Mutating a minibinder against a polyketide cyclase family protein

A methionine sits in a loop between two strands of the target, offering a flexible, greasy side chain at the site examined here. The target is an Actinomycetes protein of the polyketide cyclase / dehydrase and lipid transport family, possibly a single domain of it. The binder is a helical minibinder of 82 residues. All structures and binding effects below are computed, and none is measured.

Target sequence: MAHVDVSQEIGANQEDTWKVFSDLNSFEKWLTIHDKWYGEPPTDLTVGSTFTEQATIMGMSNKIDWVVEEFNAPSNMKISGKGLAGAQITFDLSVDPVSDTTSTASIVADFTGQMVVGAIGAAIERASDKECKASLEKLNELVS

Starting binder: DEKEEEKKEKKYLIKYLKLFYKYLKKLLKKKDGKFNEKIKRRIKDIKEVIKEVKEYTKDDDDPEIKELFKKLDEILAKLENQ

Backbone model:
Amino acid sequence: MAHVDVSQEIGANQEDTWKVFSDLNSFEKWLTIHDKWYGEPPTDLTVGSTFTEQATIMGMSNKIDWVVEEFNAPSNMKISGKGLAGAQITFDLSVDPVSDTTSTASIVADFTGQMVVGAIGAAIERASDKECKASLEKLNELVS
Amino acid sequence: DEKEEEKKEKKYLIKYLKLFYKYLKKLLKKKDGKFNEKIKRRIKDIKEVIKEVKEYTKDDDDPEIKELFKKLDEILAKLENQ
Repeated sequence: MAHVDVSQEIGANQEDTWKVFSDLNSFEKWLTIHDKWYGEPPTDLTVGSTFTEQATIMGMSNKIDWVVEEFNAPSNMKISGKGLAGAQITFDLSVDPVSDTTSTASIVADFTGQMVVGAIGAAIERASDKECKASLEKLNELVS
Repeated sequence: DEKEEEKKEKKYLIKYLKLFYKYLKKLLKKKDGKFNEKIKRRIKDIKEVIKEVKEYTKDDDDPEIKELFKKLDEILAKLENQ
């Protein structure tokens, strides 16, 4: 099992941050693991929306079929999918209000499955922590 | 049961090391010698993972894992000399 929980203050309010954070077409600008979408990603998201991403974690490319499990604008979106070797992946993207000009963006990621053990599990956790932190820094640069 | 879990961990570790080797070997066959920033980053990320995995398994004497680390070090060195 691997778990990541990272947060960063964003120089934009909750609503403005959320518009970018939840826009799948913006992922290429801030999400460091994002390579591309297969086809056009949906722009009107609800629980049950699906989209397919190519993402790179630990230098390895993954094709992930995502499903939206939670969608609570402007607060959070939770998505789930399967990665390489059938590992179950969840990402919960959330934004908390702080002020009229600031907010806190958070990424909580969970990786589970038979292969998420030992040295590989530890590497997944450390690599994903680094990628999520770098991504939130880029999100802040993008929206601030 | 503990031995069964250790066998699973080694199985998946070996699988990932072989995937890294296969990818790096494809890069070495690319004769133009120029890698874009995305490929350079993937190589760097793979090197970091190998370093972490070596530390995690430093007390493991499995000859297949040791041989894979040797092969990975050699191919990474060749890629750095391009």

Each mutant is made from, and compared with, the best design so far, called the reference. Mutations are always in the binder.

1. Problem: True or false: mutating Asp45 to Asn, in helix 2, is predicted to outperform the reference. Solution: False, it is predicted to underperform. Asp45 lies near the target's Glu131, so removing its negative charge might seem useful. Yet Asn only grazes that residue and Thr56, Met58 and Gly59. Binder Arg41 gains contact with target Thr32, but the salt bridges from binder Lys38 to Asp35 and Glu48 to Lys130 disappear, as does Val53's packing on target Ala119. These wider losses may outweigh any relief of repulsion. Asp45 stays.

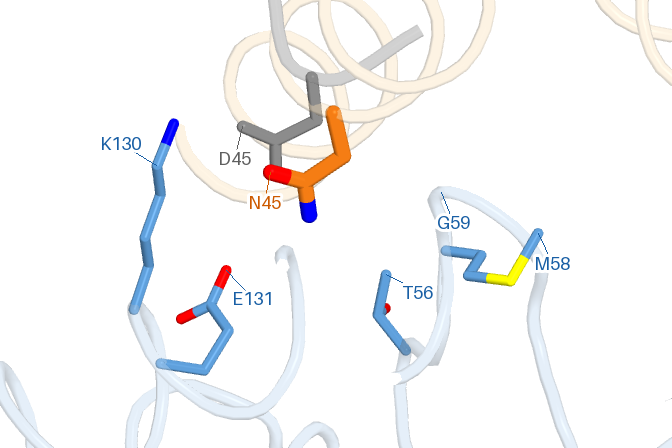
Asp45 to Asn near Thr56, Met58, Gly59, Lys130 and Glu131, with the old side chain gray, the new one orange and target residues blue. Here and below, any dashes link polar atoms that lie close in one sampled model; the text follows the consensus of the predictions, so the two can differ.

2. Problem: Does Val49 to Ala, in helix 2, make the modelled association less stable? Solution: No, predicted stability is about the same. Alanine still touches the target's Met58 as valine does, suggesting that the extra methyl groups add little. A tie leaves the reference unchanged.

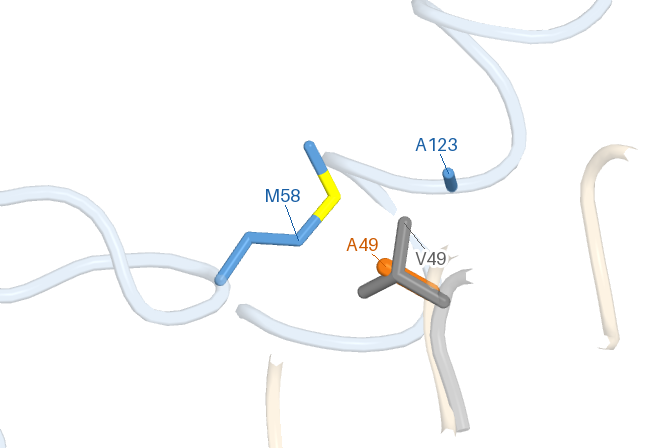
Val49 to Ala beside target Met58 and Ala123.

3. Problem: Rate Glu9 to Leu, in helix 1: helps, hurts or neutral? Solution: It hurts predicted binding severely. Glu9 rests against Val117 and Gly118 in a target loop, whereas the mutant cannot be placed reliably on the target. Perhaps glutamate's unbranched stem fits the loop while its charged tip stays in water, an arrangement leucine cannot copy. Glu9 is retained.

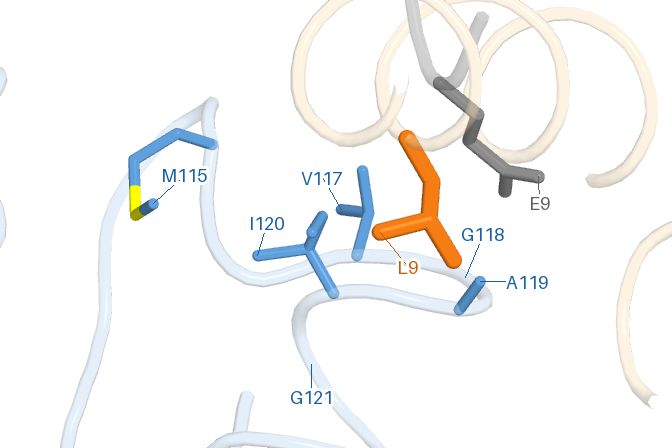
Glu9 to Leu, laid onto the reference pose, near target Met115, Val117, Gly118 and Ile120.

4. Problem: Describe how the mutant with Leu19 to Phe, in helix 1, is expected to bind. Solution: More weakly than the reference, in the model. Leucine brushes the target's Met60 and Leu84, while phenylalanine presses on Met60. Nearby, binder Tyr16 trades its packing against Leu84 for a hydrogen bond to that residue's backbone. The rigid ring may disturb its neighbour more than the added contact is worth. Leu19 stays.

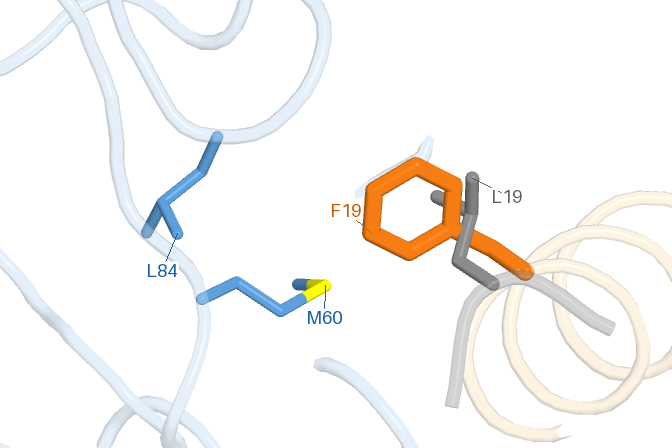
Leu19 to Phe beside target Met60 and Leu84.

5. Problem: Can the mutant with Leu13 to Val, in helix 1, out-bind the reference in the model? Solution: No, it is predicted to fall short. Leucine lies against the target's Ile120, which the shorter valine scarcely reaches. Lost hydrophobic contact is a likely cause, and valine is also less comfortable in a helix. Leu13 is kept.

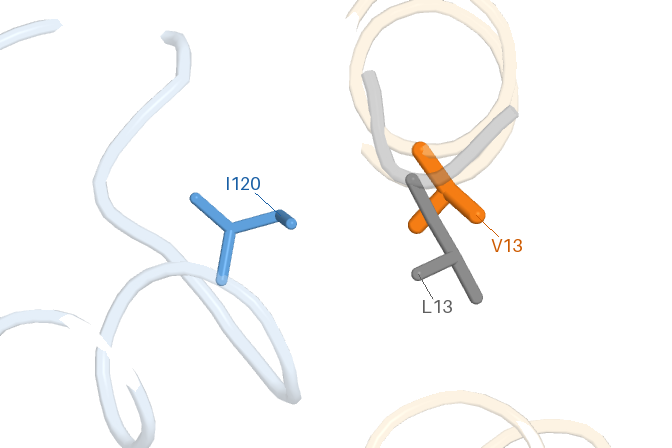
Leu13 to Val beside target Ile120.

6. Problem: Weaker or stronger: the modelled binder with Ile46 to Gly, in helix 2? Solution: Neither. Isoleucine only skims the target's Met58 and Gly59, and glycine still skims Gly59. Binder Tyr16 gives up Leu84 and hydrogen-bonds to the Met58 backbone, binder Tyr23 meets Met60, and binder Lys38 swaps its Asp35 salt bridge for a backbone hydrogen bond. These exchanges seem to balance. The reference stands.

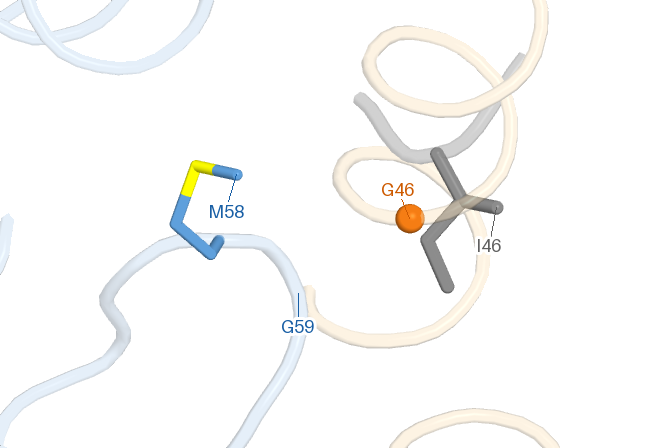
Ile46 to Gly beside target Met58 and Gly59.

7. Problem: True or false: Tyr16 to Lys, in helix 1, is predicted to outperform the reference. Solution: False, it is predicted to do far worse. The tyrosine ring nestles among the target's Met58, Leu84, Met115 and Ile120. With lysine, no dependable bound arrangement emerges. This greasy patch probably needs a broad nonpolar surface and has little to offer a charge. The mutation is dropped.

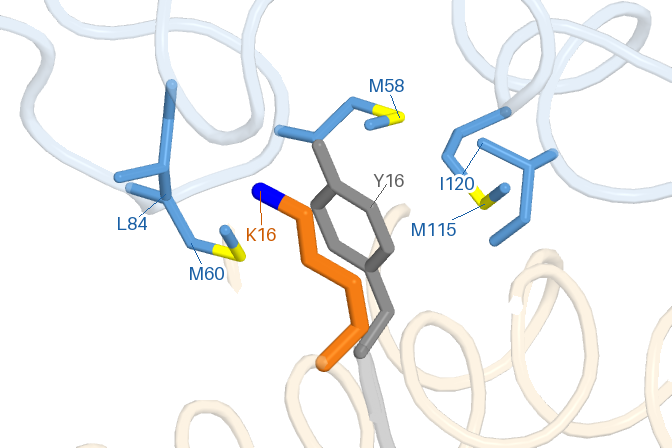
Tyr16 to Lys among target Met58, Met60, Leu84, Met115 and Ile120.

8. Problem: Does Val49 to Gly, in helix 2, make the modelled association less stable? Solution: No, predicted stability hardly changes. Valine's packing on the target's Met58 dwindles to a light touch on Met58 and Ala123. Binder Phe20 now reaches Met58 and binder Lys15 reaches Met115, while Glu9 loses target Gly118. As with alanine, the valine side chain appears dispensable, though nothing is gained and it stays.

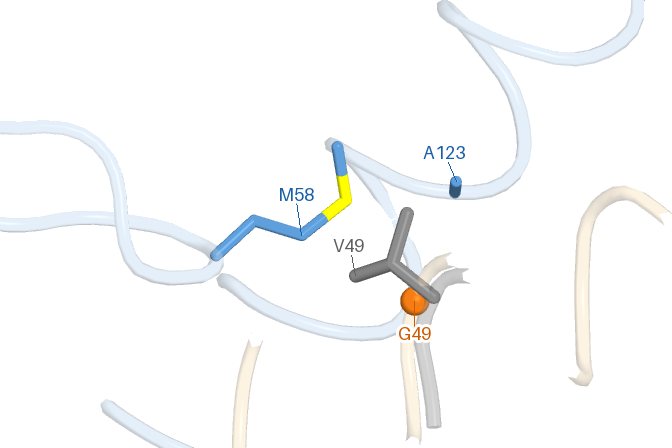
Val49 to Gly beside target Met58 and Ala123.

9. Problem: Rate Asp45 to Tyr, in helix 2: helps, hurts or neutral? Solution: It hurts predicted binding. The like-charge pairing with the target's Glu131 is again removed, but this mutant's position on the target is uncertain, so contacts cannot explain the loss. Since both a small and a large neutral replacement fare worse, aspartate may contribute more than that apparent repulsion suggests. It remains.

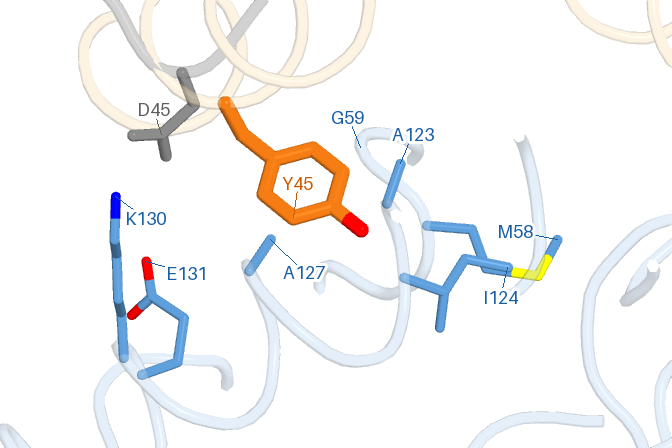
Asp45 to Tyr near target Met58, Gly59, Ala123, Ile124, Ala127, Lys130 and Glu131.

10. Problem: Describe the expected binding of a mutant combining Lys15 to Met in helix 1 with Arg42 to Gln and Glu52 to Trp in helix 2. Solution: It is predicted to bind far more weakly than the reference. Lys15 originally grazes the target's Ala85, and Glu52 leans on Arg126. Arg42 pairs with Asp35, hydrogen-bonds to Thr56 and lies across Thr56 and Gly59. The mutant removes charges at all these places and has no trustworthy pose. No single mutation can be blamed, and none is kept.

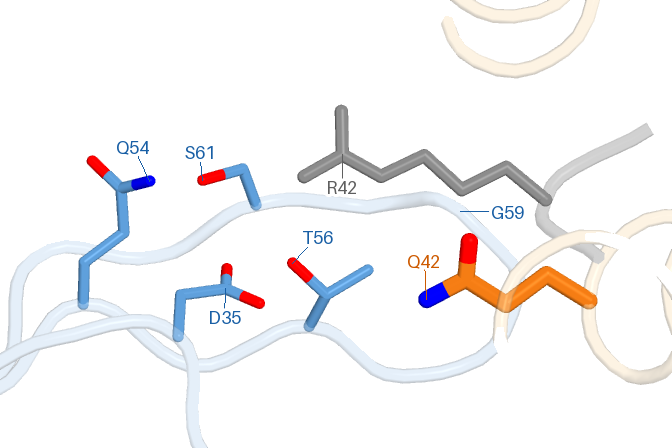
Arg42 to Gln near target Asp35, Gln54, Thr56, Gly59 and Ser61.

11. Problem: Can the mutant with Arg42 to Lys, in helix 2, out-bind the reference in the model? Solution: Yes, it is predicted to. Lysine keeps the packing on the target's Thr56 and Gly59, gives up the Asp35 salt bridge and Thr56 hydrogen bond, and bonds to Ser61 instead. Binder Tyr23 also gains contact with target Met60. The slimmer positive tip may fit these strands better. This mutant becomes the reference.

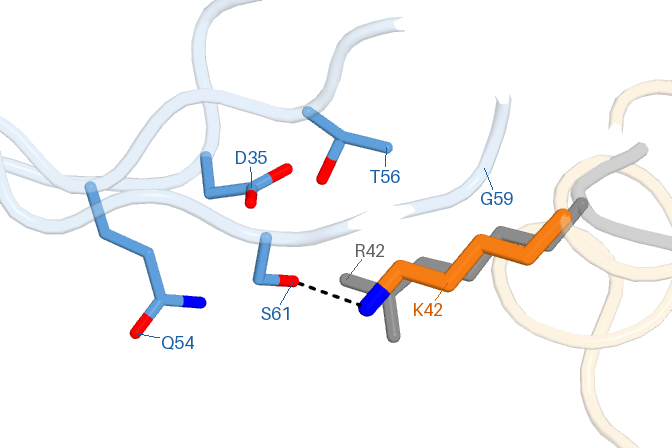
Arg42 to Lys near target Asp35, Gln54, Thr56, Gly59 and Ser61.

12. Problem: Weaker or stronger: the modelled binder with Tyr16 to Phe, in helix 1? Solution: Stronger, by prediction. The ring keeps the target's Met58 and Ile120 but loses Leu84 and Met115, and binder Leu13 slips off Ile120. The contacts alone therefore do not explain the gain. One inference, consistent with the lysine mutant, is that this patch prefers a wholly nonpolar group, without even a hydroxyl. Phe16 is carried forward.

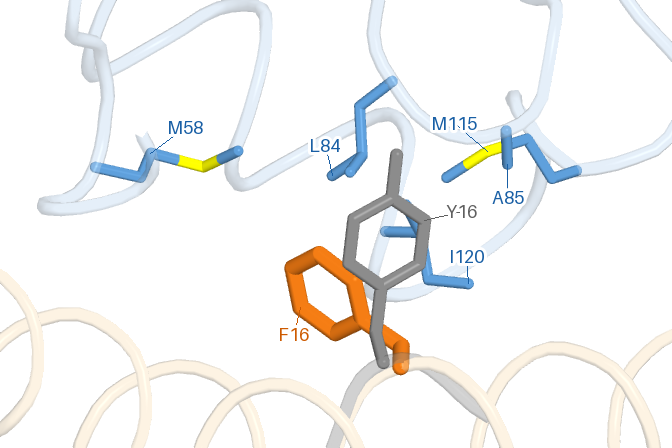
Tyr16 to Phe among target Met58, Leu84, Ala85, Met115 and Ile120.

13. Problem: True or false: combining Arg41 to Asn, Tyr56 to Phe and Thr57 to Leu, all in helix 2, is predicted to outperform the reference. Solution: False, it is predicted to underperform badly. In the reference, Arg41 forms a salt bridge with the target's Glu131, Tyr56 covers Gly118, Ala119 and Ala122, and Thr57 brushes Ala119. The model finds no convincing placement for the mutant, and the cause cannot be assigned among the mutations. All are discarded.

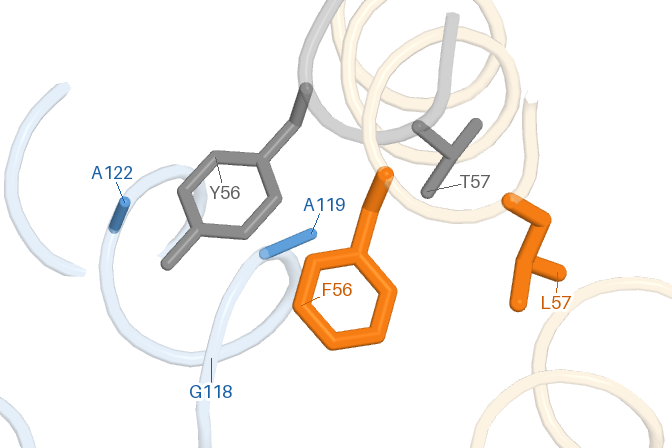
Tyr56 to Phe and Thr57 to Leu near target Gly118, Ala119 and Ala122.

14. Problem: Does Arg41 to Ala, in helix 2, make the modelled association less stable? Solution: No, predicted stability is about the same. The salt bridge to the target's Glu131 vanishes, and alanine makes no lasting contact. Ion pairs often add little when water competes for both partners. Losing this bridge is thus unlikely by itself to explain the previous mutant. Arg41 stays.

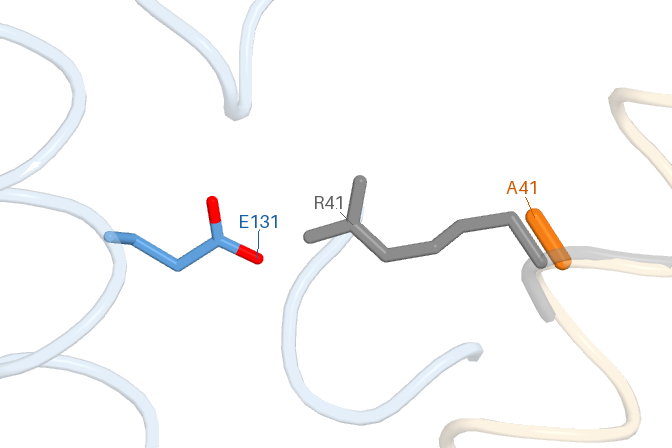
Arg41 to Ala near target Glu131.

15. Problem: Rate Phe20 to Tyr, in helix 1: helps, hurts or neutral? Solution: It helps predicted binding. The ring stays against the target's Met60 and gains a hydrogen bond to the Met58 backbone, while binder Phe16 also reaches Met60. A hydroxyl seems worthwhile here because it finds a polar partner without sacrificing packing. Tyr20 joins the reference.

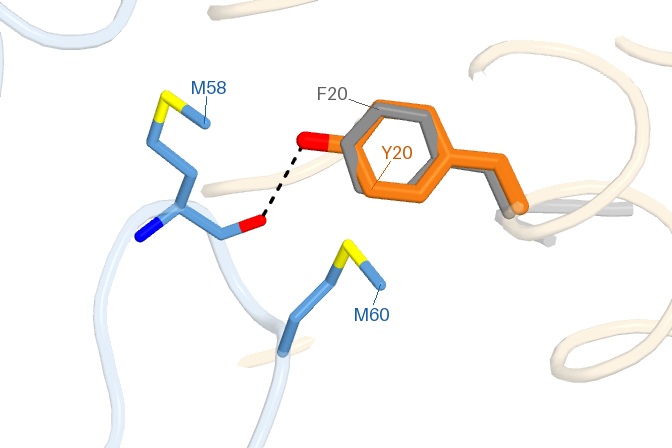
Phe20 to Tyr beside target Met58 and Met60.

16. Problem: Describe the expected binding of a mutant combining Glu5 to Arg, Lys8 to Tyr and Tyr12 to Met, all in helix 1. Solution: It is predicted to bind more tightly than the reference. Position 5 has no steady contact before or after. Unlike Lys8, Tyr8 engages the target, lying on Val117 and hydrogen-bonding to the Gln114 backbone. Met12 loses the hydrogen bond Tyr12 makes to Gln114, but keeps the packing on Gln114 and Met115 and adds Val117. Fuller coverage of this loop plausibly helps, although no mutation is tested alone. All three are adopted.

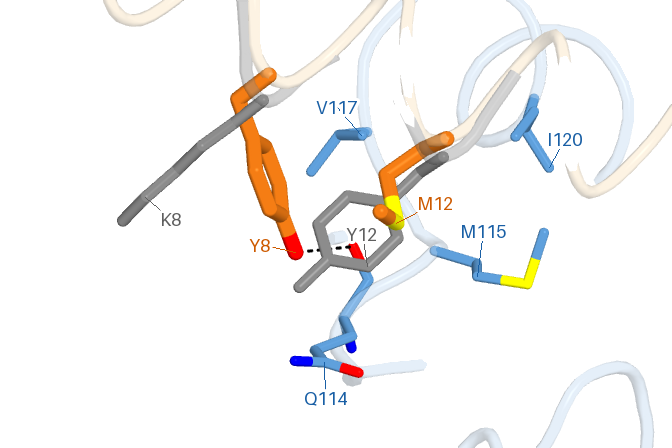
Tyr12 to Met and Lys8 to Tyr near target Gln114, Met115, Val117 and Ile120.

17. Problem: Can the mutant with Leu27 to Tyr, in helix 1, out-bind the reference in the model? Solution: No, the prediction is a tie. Neither side chain holds a contact with the target. Binder Tyr23 gains packing on target Met60 and hydrogen bonds to Ser61, while binder Asp45 loses its packing on Met58. These indirect shifts bring no evident net benefit, so Leu27 stays.

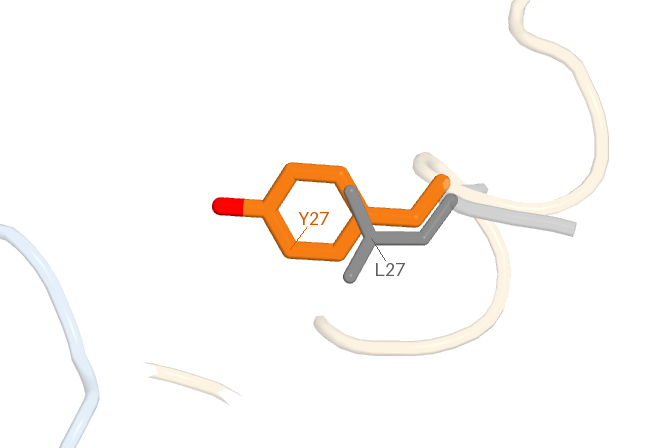
Leu27 to Tyr, with no target residue close enough to be drawn.

18. Problem: Weaker or stronger: the modelled binder with Leu19 to Met, in helix 1? Solution: Neither. In the current reference, leucine sits against the target's Met60, which methionine only brushes. Taken with the phenylalanine mutant, this suggests that the position accepts a flexible nonpolar chain more readily than a ring. Leu19 is retained.

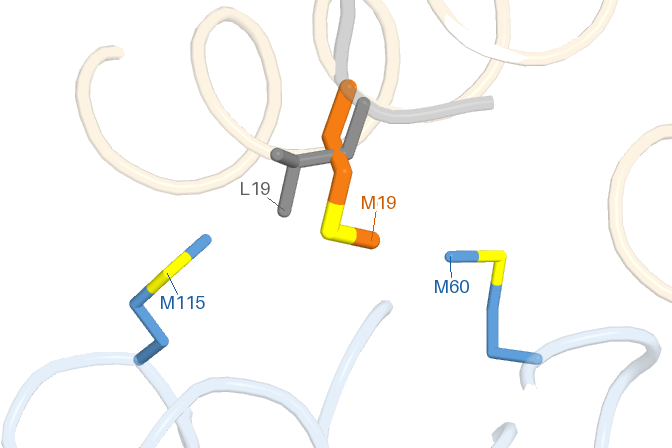
Leu19 to Met near target Met60 and Met115.

19. Problem: True or false: Lys34 to Gly, in a binder loop, is predicted to outperform the reference. Solution: False, the two are predicted to tie. Neither residue makes steady contact with the target, and loops often accommodate glycine. The reference is unchanged.

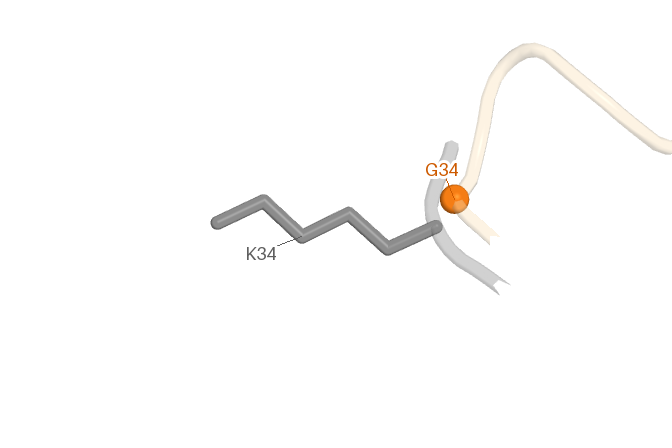
Lys34 to Gly, with no target residue close enough to be drawn.

The best design overall is mutant 16, which carries Glu5 to Arg, Lys8 to Tyr, Tyr12 to Met, Tyr16 to Phe, Phe20 to Tyr and Arg42 to Lys. It is predicted to bind far better than the starting design, and its interface is modelled with confidence.

Final binder: DEKEREKYEKKMLIKFLKLYYKYLKKLLKKKDGKFNEKIKRKIKDIKEVIKEVKEYTKDDDDPEIKELFKKLDEILAKLENQ

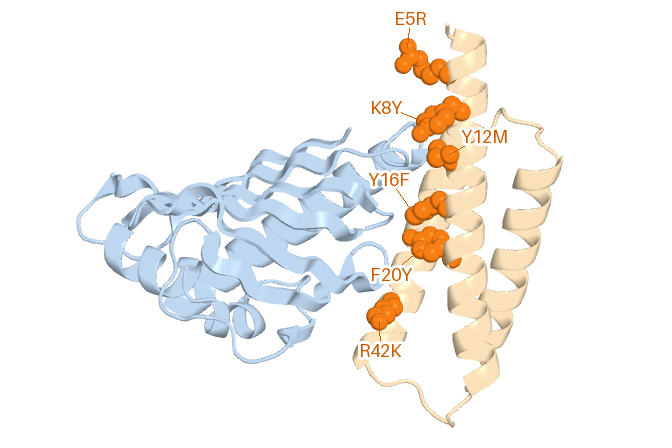
The final complex, with the target pale blue, the binder pale orange and side chains that differ from the start shown as orange spheres.

The predictions favor a binder that covers the target's Met58, Met60, Met115 and Ile120 with nonpolar surface and adds hydrogen bonds around the edges. On helix 1, that means a nonpolar ring at position 16, tyrosine at 20 to reach the Met58 backbone, and leucine or methionine at 19. Tyr8 and Met12, supported only as part of a group, join Glu9 in covering the target loop from Gln114 to Gly118.

On helix 2, the predictions favor lysine at 42, facing the target's Thr56, Gly59 and Ser61, and aspartate at 45 despite nearby Glu131. Binder Glu52, Val53 and Tyr56 rest along the target helix from Ala119 to Arg126, though their separate contributions are untested. Binder positions 27, 34, 41, 46 and 49 tolerate the single mutations tried. The substitutions the predictions most strongly disfavor on their own are lysine at 16 and leucine at 9; also to be avoided are valine at 13, phenylalanine at 19, and asparagine or tyrosine at 45.